Client: One glutamate stands out on this target, an ABM domain-containing protein from Gammaproteobacteria: aromatic, amide and basic side chains of a 63-residue minibinder all gather around it.

The target sequence is: MSTPLTLIAIIRAKPGRADALQAQLAELRVPSRAEAGCIQYDMHRDRKDPDLIYMVEQWRDEAALAEHEASEHFQAFVKATQADLAELDIRLMNRID

The starting binder is: MTLFERLFELAEENGFSSDEFAEAFKESQRRLARDLREEGEALSYSRESRLRYFARELRELSR

Co-folded model of the target and the binder:
Amino acid sequence: MSTPLTLIAIIRAKPGRADALQAQLAELRVPSRAEAGCIQYDMHRDRKDPDLIYMVEQWRDEAALAEHEASEHFQAFVKATQADLAELDIRLMNRID
Amino acid sequence: MTLFERLFELAEENGFSSDEFAEAFKESQRRLARDLREEGEALSYSRESRLRYFARELRELSR
Repeated sequence: MSTPLTLIAIIRAKPGRADALQAQLAELRVPSRAEAGCIQYDMHRDRKDPDLIYMVEQWRDEAALAEHEASEHFQAFVKATQADLAELDIRLMNRID
Repeated sequence: MTLFERLFELAEENGFSSDEFAEAFKESQRRLARDLREEGEALSYSRESRLRYFARELRELSR
């Protein structure tokens, strides 16, 4: 039985690269939100650490998230940002309310 | 170490370019998504399944 997935991505840019990384993530936002499986796709900057960006995402099921990761816009993001990324931590969770 | 870091290391160890890495990753997720919709409860979206599908795509490239 499929349930919606919440994904939080904790993304650390290399020093001085956060604005470039944010710009690439911003290009991902419109096409990602247009995917039938996308419920939420929101980008945030940490209030204190200028190198940290957070994604808060919701996807209808596991297949929807896999389809997102197979998309042309996600592939373009991966190619464009390999040099800017210091760390990426992805947490998947089930909403309980 | 995150999943992306592990996948990147695997591709580099086997001599694949960043373009080949991106294509293998994309195709692995296409196949995983298809199989998740078809197989339901027998397959899940996990670290293990993503690594297994990606490794399979890298093997296809090295043929």

Consultant: That is target Glu69, in a helical stretch covered by the binder's second helix. Every structure and change in binding we discuss comes from computation, not measurement.

Client: Binder Thr2 touches target Leu88 and hydrogen-bonds to its backbone. Is Thr2Arg a downgrade from the starting design?

Consultant: No, it is predicted to be a lateral move, so the start remains the incumbent. Arg2 forms a salt bridge with target Glu87 and bonds to Leu88 through its own backbone, perhaps an even trade for the threonine's contacts.

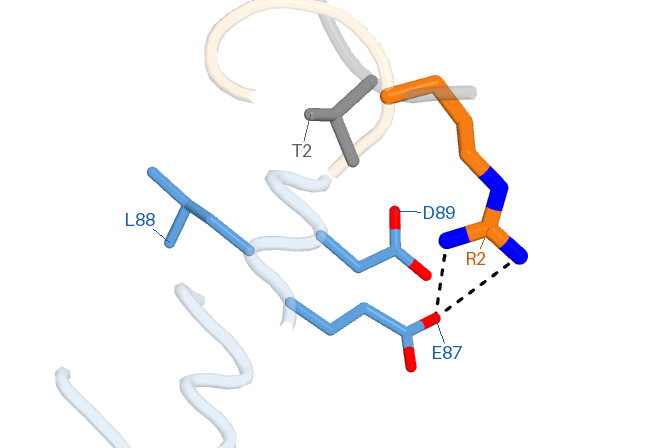
Thr2Arg beside target Glu87, Leu88 and Asp89, with the old side chain gray, the new one orange and target residues blue. Throughout, dashed lines are the polar contacts of just the one model drawn; the description keeps to bonds found in a majority of the models.

Client: Gln29, in the binder's second helix, rests against target Glu69 and Ala70. Suppose Gln29Asn is introduced. What happens to binding?

Consultant: It is expected to improve greatly, making this the incumbent. Asn29 keeps both neighbours, and binder Phe21 now reaches target Val78. An amide shorter by one carbon may let the helix settle better while still filling the space.

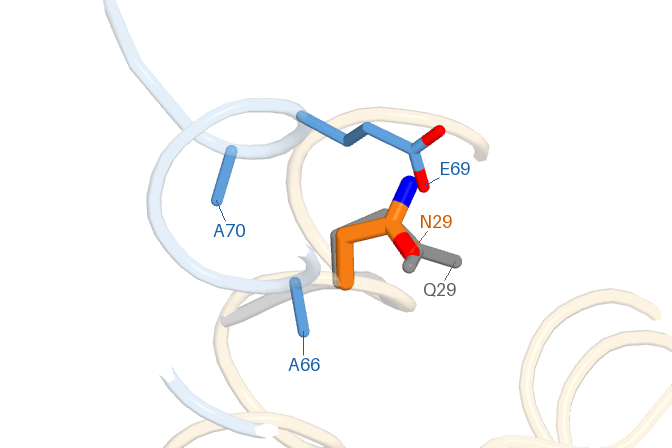
Gln29Asn beside target Ala66, Glu69 and Ala70.

Client: Further along that helix, Arg37 forms salt bridges with target Asp61 and Glu67 and touches Ala63. Does Arg37Trp bind more tightly or more loosely than the incumbent?

Consultant: Far more loosely, by prediction, so Arg37 stays. No reliable arrangement of the complex emerges. A bulky, neutral indole probably cannot replace a positive charge between acidic side chains.

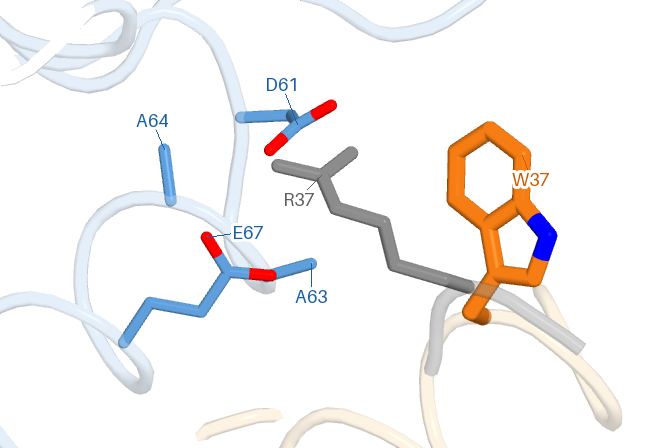
Arg37Trp beside target Asp61, Ala63 and Glu67.

Client: Binder Met1 has no steady partner, Phe4 in the first helix touches target Leu88, and Ala22 in the second touches target Lys79. Is Met1Glu + Phe4Met + Ala22Val a downgrade?

Consultant: Yes, a large predicted downgrade, and the incumbent holds. The candidate cannot be placed with confidence, and the blame cannot be divided among its swaps.

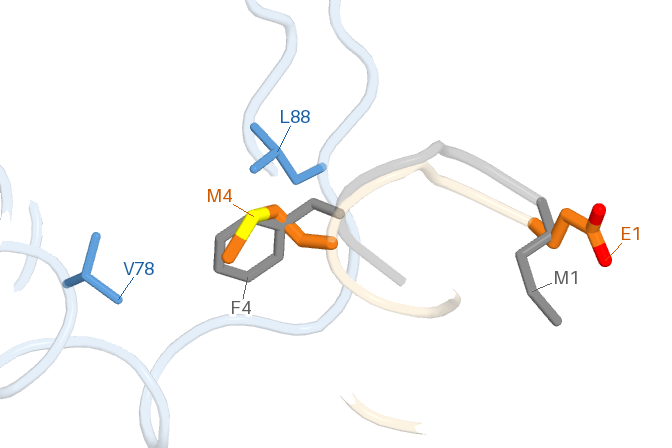
Phe4Met and Met1Glu, with target Val78 and Leu88.

Client: Suppose we introduce Thr2Arg + Phe4Met + Ala22Val. The incumbent's Thr2 touches target Asp89 and bonds to the Leu88 backbone, while the other two meet Leu88 and Lys79. What happens?

Consultant: Predicted binding weakens sharply, so nothing carries forward. Again there is no dependable structure. Suspicion falls on the shared Phe4Met and Ala22Val, though this comparison separates neither.

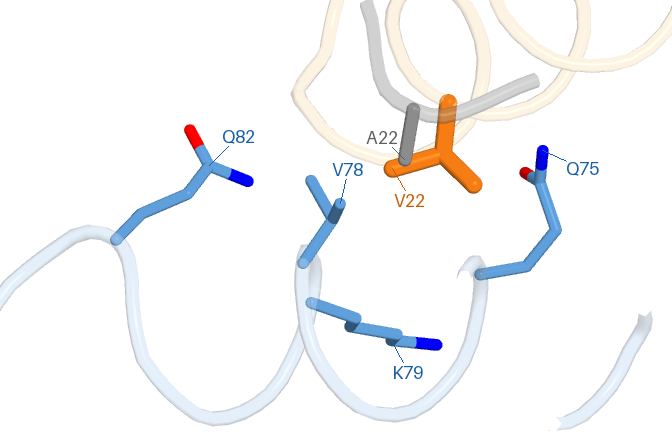
Ala22Val, one of this candidate's swaps, beside target Gln75, Val78 and Lys79.

Client: Does Ala22Val alone, changing the contact with target Lys79, bind more tightly or more loosely?

Consultant: Much more loosely in the model, so alanine stays. Val22 meets target Gln75 instead, while binder Phe21, Glu23 and Phe25 lose their respective contacts with target Val78, Gln75 and Glu69. The branched side chain probably shifts a closely seated helix, and valine also favors helices less than alanine does.

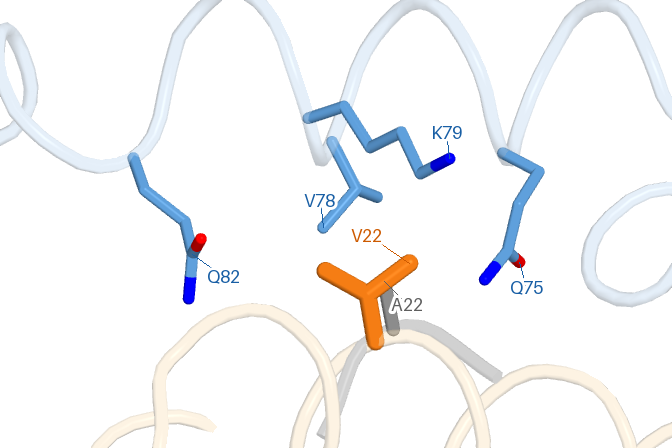
Ala22Val beside target Gln75, Val78, Lys79 and Gln82.

Client: Met1Glu + Ala22Val + Ala42Ser changes that same alanine and two binder loop residues with no steady target contact. Should it count as a downgrade?

Consultant: Yes, the computed loss is large, and it is set aside. Glu1 and Ser42 find no lasting partner. Val22 touches target Gln75 and Lys79, but binder Phe21 again leaves target Val78. The valine alone could explain this.

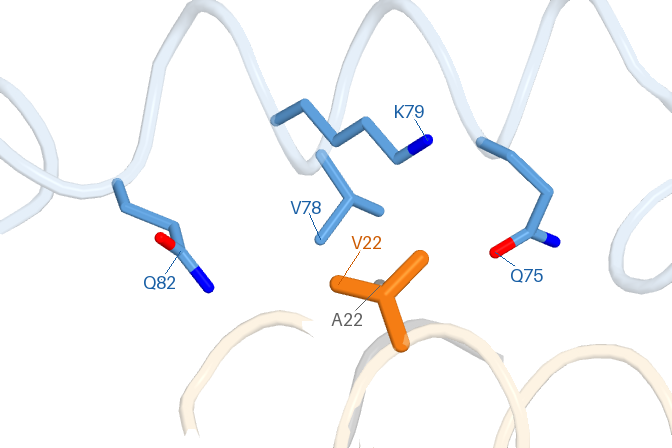
Ala22Val from this combination, with target Gln75, Val78 and Lys79.

Client: What would Thr2Arg + Ala22Val + Arg63Gln do? Binder Thr2 meets target Leu88 and Asp89, binder Ala22 meets target Lys79, and the binder's terminal Arg63 has no steady contact.

Consultant: Binding is expected to fall steeply, leaving the incumbent in place. Arg2 only grazes target Glu87 and Leu88, Val22 moves onto target Gln75, and Gln63 stays free. Binder Phe21 and Glu23 lose their partners, echoing the valine on its own.

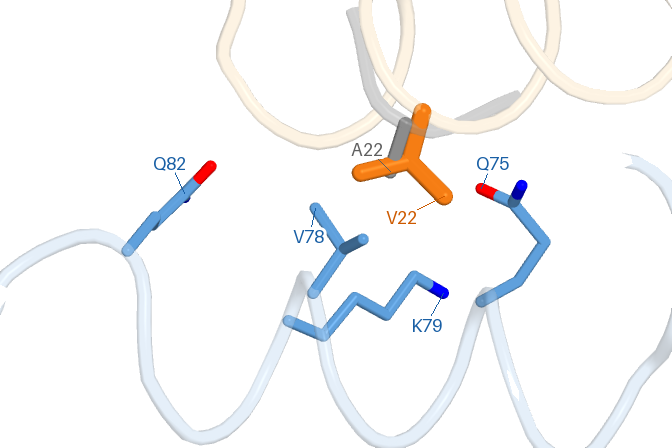
Ala22Val near target Gln75, Lys79 and Gln82.

Client: Along the binder's second helix, Phe25 lies against target Glu69 and Phe74, Lys26 touches target Ala70 and Gln75 and pairs with Glu72, and Ala33 meets target Ala66 and Glu67. Is Phe25Leu + Lys26Gln + Ala33Gln tighter or looser?

Consultant: Far looser, the prediction says, and it is dropped. Its placement is uncertain. A lost ring, a lost charge or added bulk could each contribute.

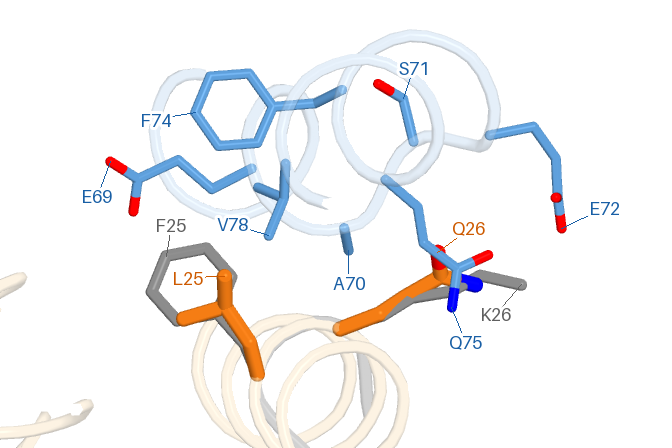
Lys26Gln and Phe25Leu, overlaid on the incumbent's pose, near target Glu69, Glu72 and Phe74.

Client: Is Ala33Asn by itself, against target Ala66 and Glu67, a downgrade?

Consultant: Yes, a severe one by prediction, so Ala33 stays. There is no trustworthy structure to inspect, but the helices may approach too closely here to admit much more than a methyl group.

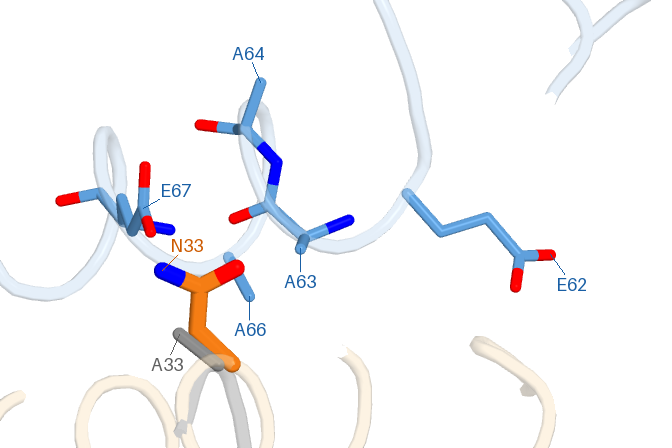
Ala33Asn, overlaid on the incumbent's pose, near target Ala63, Ala66 and Glu67.

Client: Suppose Phe25Gln replaces the ring lying against target Glu69 and Phe74. What follows?

Consultant: Modelled binding weakens greatly, and Phe25 is retained. Gln25 merely brushes target Phe74 and Gln75, while binder Ala22 and Glu23 lose target Lys79 and Gln75 respectively. A flexible amide seems a poor substitute for a broad hydrophobic face.

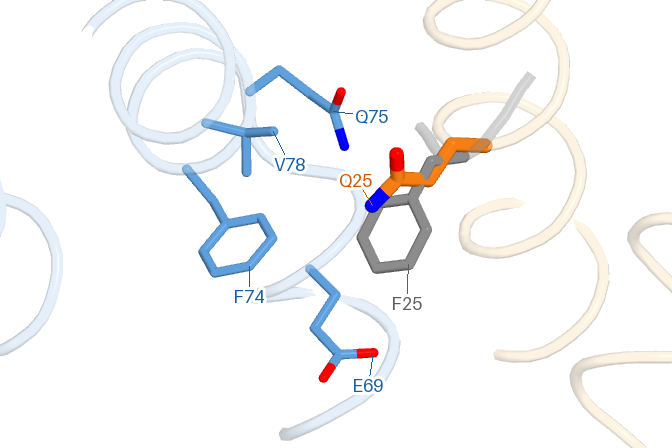
Phe25Gln beside target Glu69, Phe74 and Gln75.

Client: Binder Asn29 sits against target Glu69 and Ala70. Does Asn29Glu bind more tightly or more loosely?

Consultant: Much more loosely, as computed, so asparagine stays. Glu29 keeps those neighbours but puts a negative charge beside target Glu69, and repulsion is the likely cost. Binder Thr2 and Phe21 lose their contacts, and a new salt bridge from binder Asp19 to target Lys79 does not compensate.

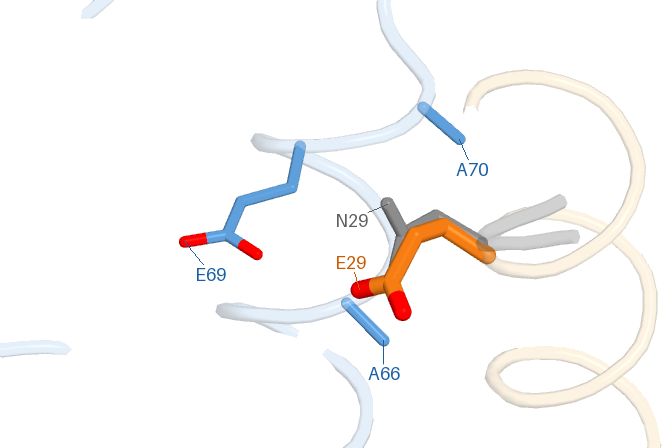
Asn29Glu beside target Ala66, Glu69 and Ala70.

Client: Is Met1Glu + Thr2Arg + Ala42Ser a downgrade? Of these binder loop residues, only Thr2 has steady contacts, with target Leu88 and Asp89.

Consultant: No, a predicted upgrade, and all three swaps join Asn29 in the incumbent. Glu1 uses its backbone to hydrogen-bond with target Asp89 and the Ile90 backbone. Arg2 forms salt bridges with target Glu87 and Asp89. Binder Glu5 now touches target Glu87 and bonds to the Leu88 backbone, while Ser42 has no steady partner. Better pairing with this target strand probably explains the gain, but no single swap can claim it.

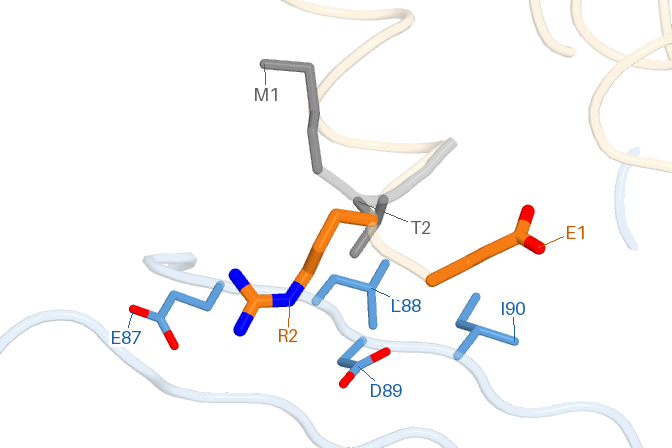
Thr2Arg and Met1Glu beside target Glu87, Leu88, Asp89 and Ile90.

Client: In the binder's second helix, Phe21 touches target Val78, Glu23 bonds to target Gln75, and Phe25 meets target Glu69 and Phe74. What happens with Phe21Asp + Glu23Arg + Phe25Met?

Consultant: Binding is predicted to weaken drastically, and the incumbent stands. No convincing complex emerges. Removing both rings plausibly strips away hydrophobic packing, though the charge reversal may also matter.

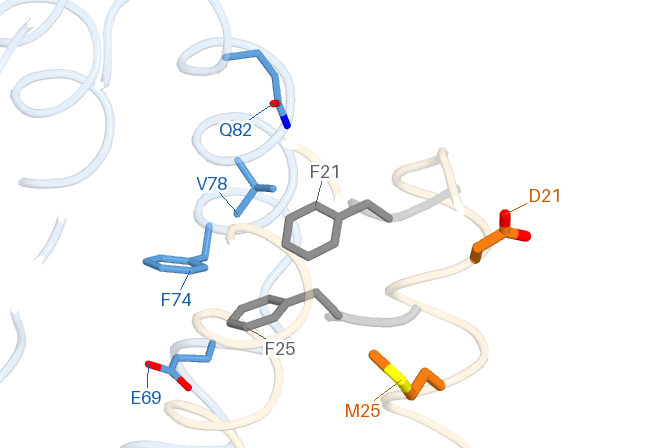
Phe25Met and Phe21Asp, overlaid on the incumbent's pose, near target Glu69, Phe74 and Val78.

Client: Binder Phe4 now touches target Val78 and Leu88, binder Glu5 meets target Glu87 and Leu88, and binder Lys26 meets target Ala70, Glu72 and Gln75. Is Phe4Leu + Glu5Asp + Lys26Leu tighter or looser?

Consultant: Far looser in the model, so none is kept. Leu4 retains only target Leu88, Asp5 has no steady contact, and Leu26 keeps its packing without the salt bridge. Binder Asn29, Arg30 and Tyr45 gain contacts, while Arg2, Phe21 and Glu23 lose some. Shorter reach and the missing charge may share the blame.

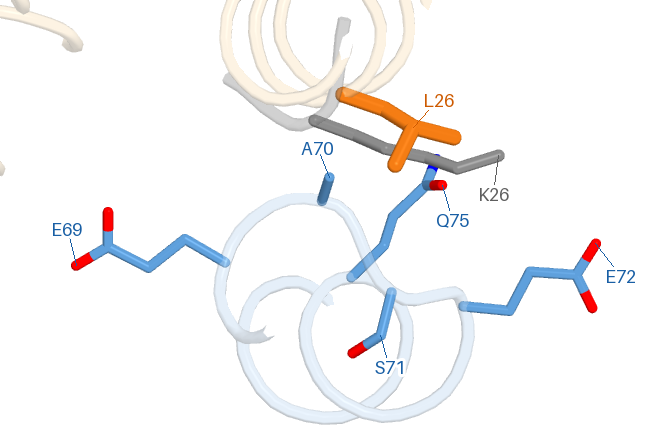
Lys26Leu beside target Ala70, Glu72 and Gln75.

Client: Binder Phe25 meets target Glu69 and Phe74, and binder Leu36 meets target Glu62 and Ala63. Tyr45, in a binder loop, lies against target Glu62, Leu65, Ala66 and Leu92, with hydrogen bonds to Glu62 and Glu69. Is Phe25Trp + Leu36His + Tyr45Arg a downgrade?

Consultant: Yes, a large one is predicted, and the incumbent is unchanged. Without a reliable structure, contacts cannot settle why. Arginine might suit the nearby acids yet miss the tyrosine's packing, and the other swaps could also spoil the fit.

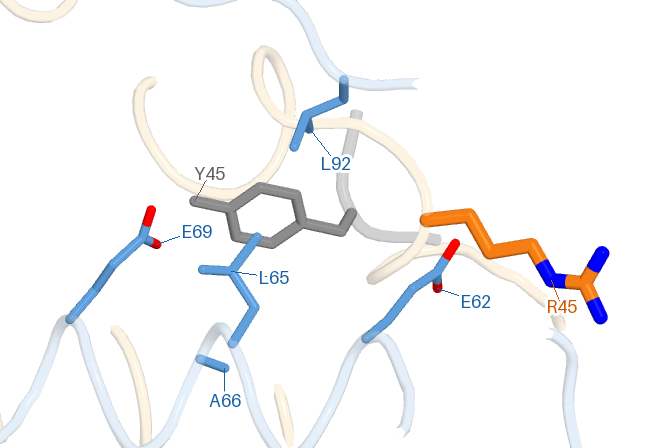
Tyr45Arg beside target Glu62, Leu65, Glu69 and Leu92.

Client: Suppose Asn29Ala trims the side chain facing target Glu69 and Ala70. What happens to binding?

Consultant: It is expected to drop sharply, so Asn29 remains. The candidate has no well-defined placement. Smaller is evidently not enough, and this spot seems to need a neutral amide of a particular length.

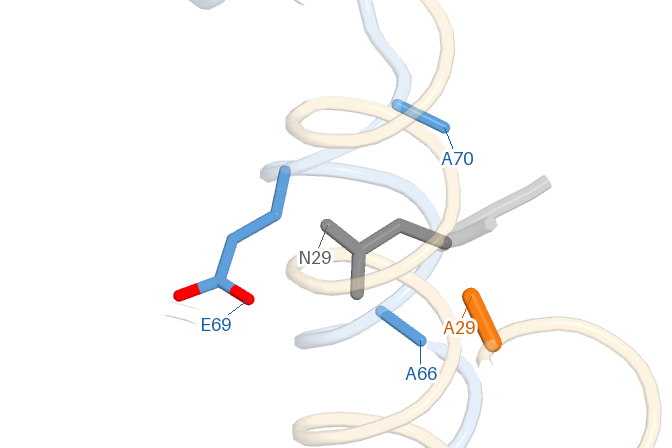
Asn29Ala, overlaid on the incumbent's pose, near target Ala66, Glu69 and Ala70.

Client: Arg50, in the binder's third helix, only skims target Glu69. Does Arg50Tyr bind more tightly or more loosely?

Consultant: Far more loosely, by prediction, so Arg50 stays. The complex becomes uncertain, which so faint a contact hardly explains. The arginine may offset the site's negative charge or support the binder's own fold.

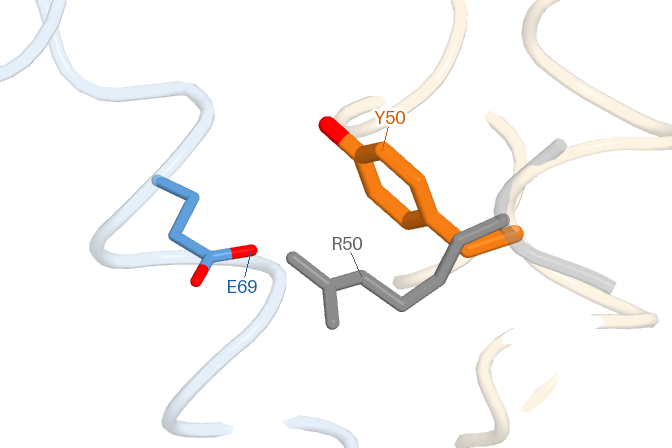
Arg50Tyr beside target Glu69.

Client: Which design comes out best overall?

Consultant: The one carrying Met1Glu + Thr2Arg + Gln29Asn + Ala42Ser. It is predicted to bind far better than the start, with a confidently modelled interface.

Its sequence is: ERLFERLFELAEENGFSSDEFAEAFKESNRRLARDLREEGESLSYSRESRLRYFARELRELSR

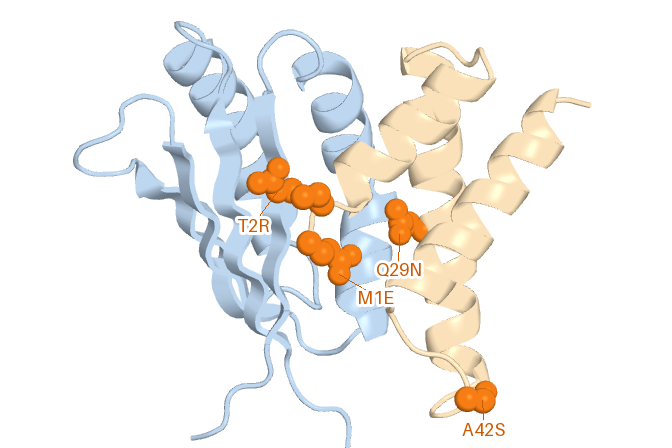
The whole final complex, with the target pale blue, the binder pale orange and side chains that differ from the start as orange spheres.

Client: What does this target want from a binder?

Consultant: The predictions favor a closely seated helix, with alanine at binder positions 22 and 33, phenylalanine at 25 against target Phe74, and asparagine at 29 beside target Glu69. They favor arginine at 37, facing target Asp61 and Glu67, and at 50. The binder's N-terminus does best paired with the target strand, with Arg2 reaching target Glu87 and Asp89, though that gain comes from a combination. Binder Phe4, Phe21, Leu36 and Tyr45 supply packing and Lys26 a salt bridge, but these are changed only in groups, so their individual worth is less certain.

The predictions argue against extra bulk at the two alanines, trading the Phe25 ring for an amide, replacing Arg37 or Arg50 with an aromatic, and making position 29 longer, acidic or as small as alanine.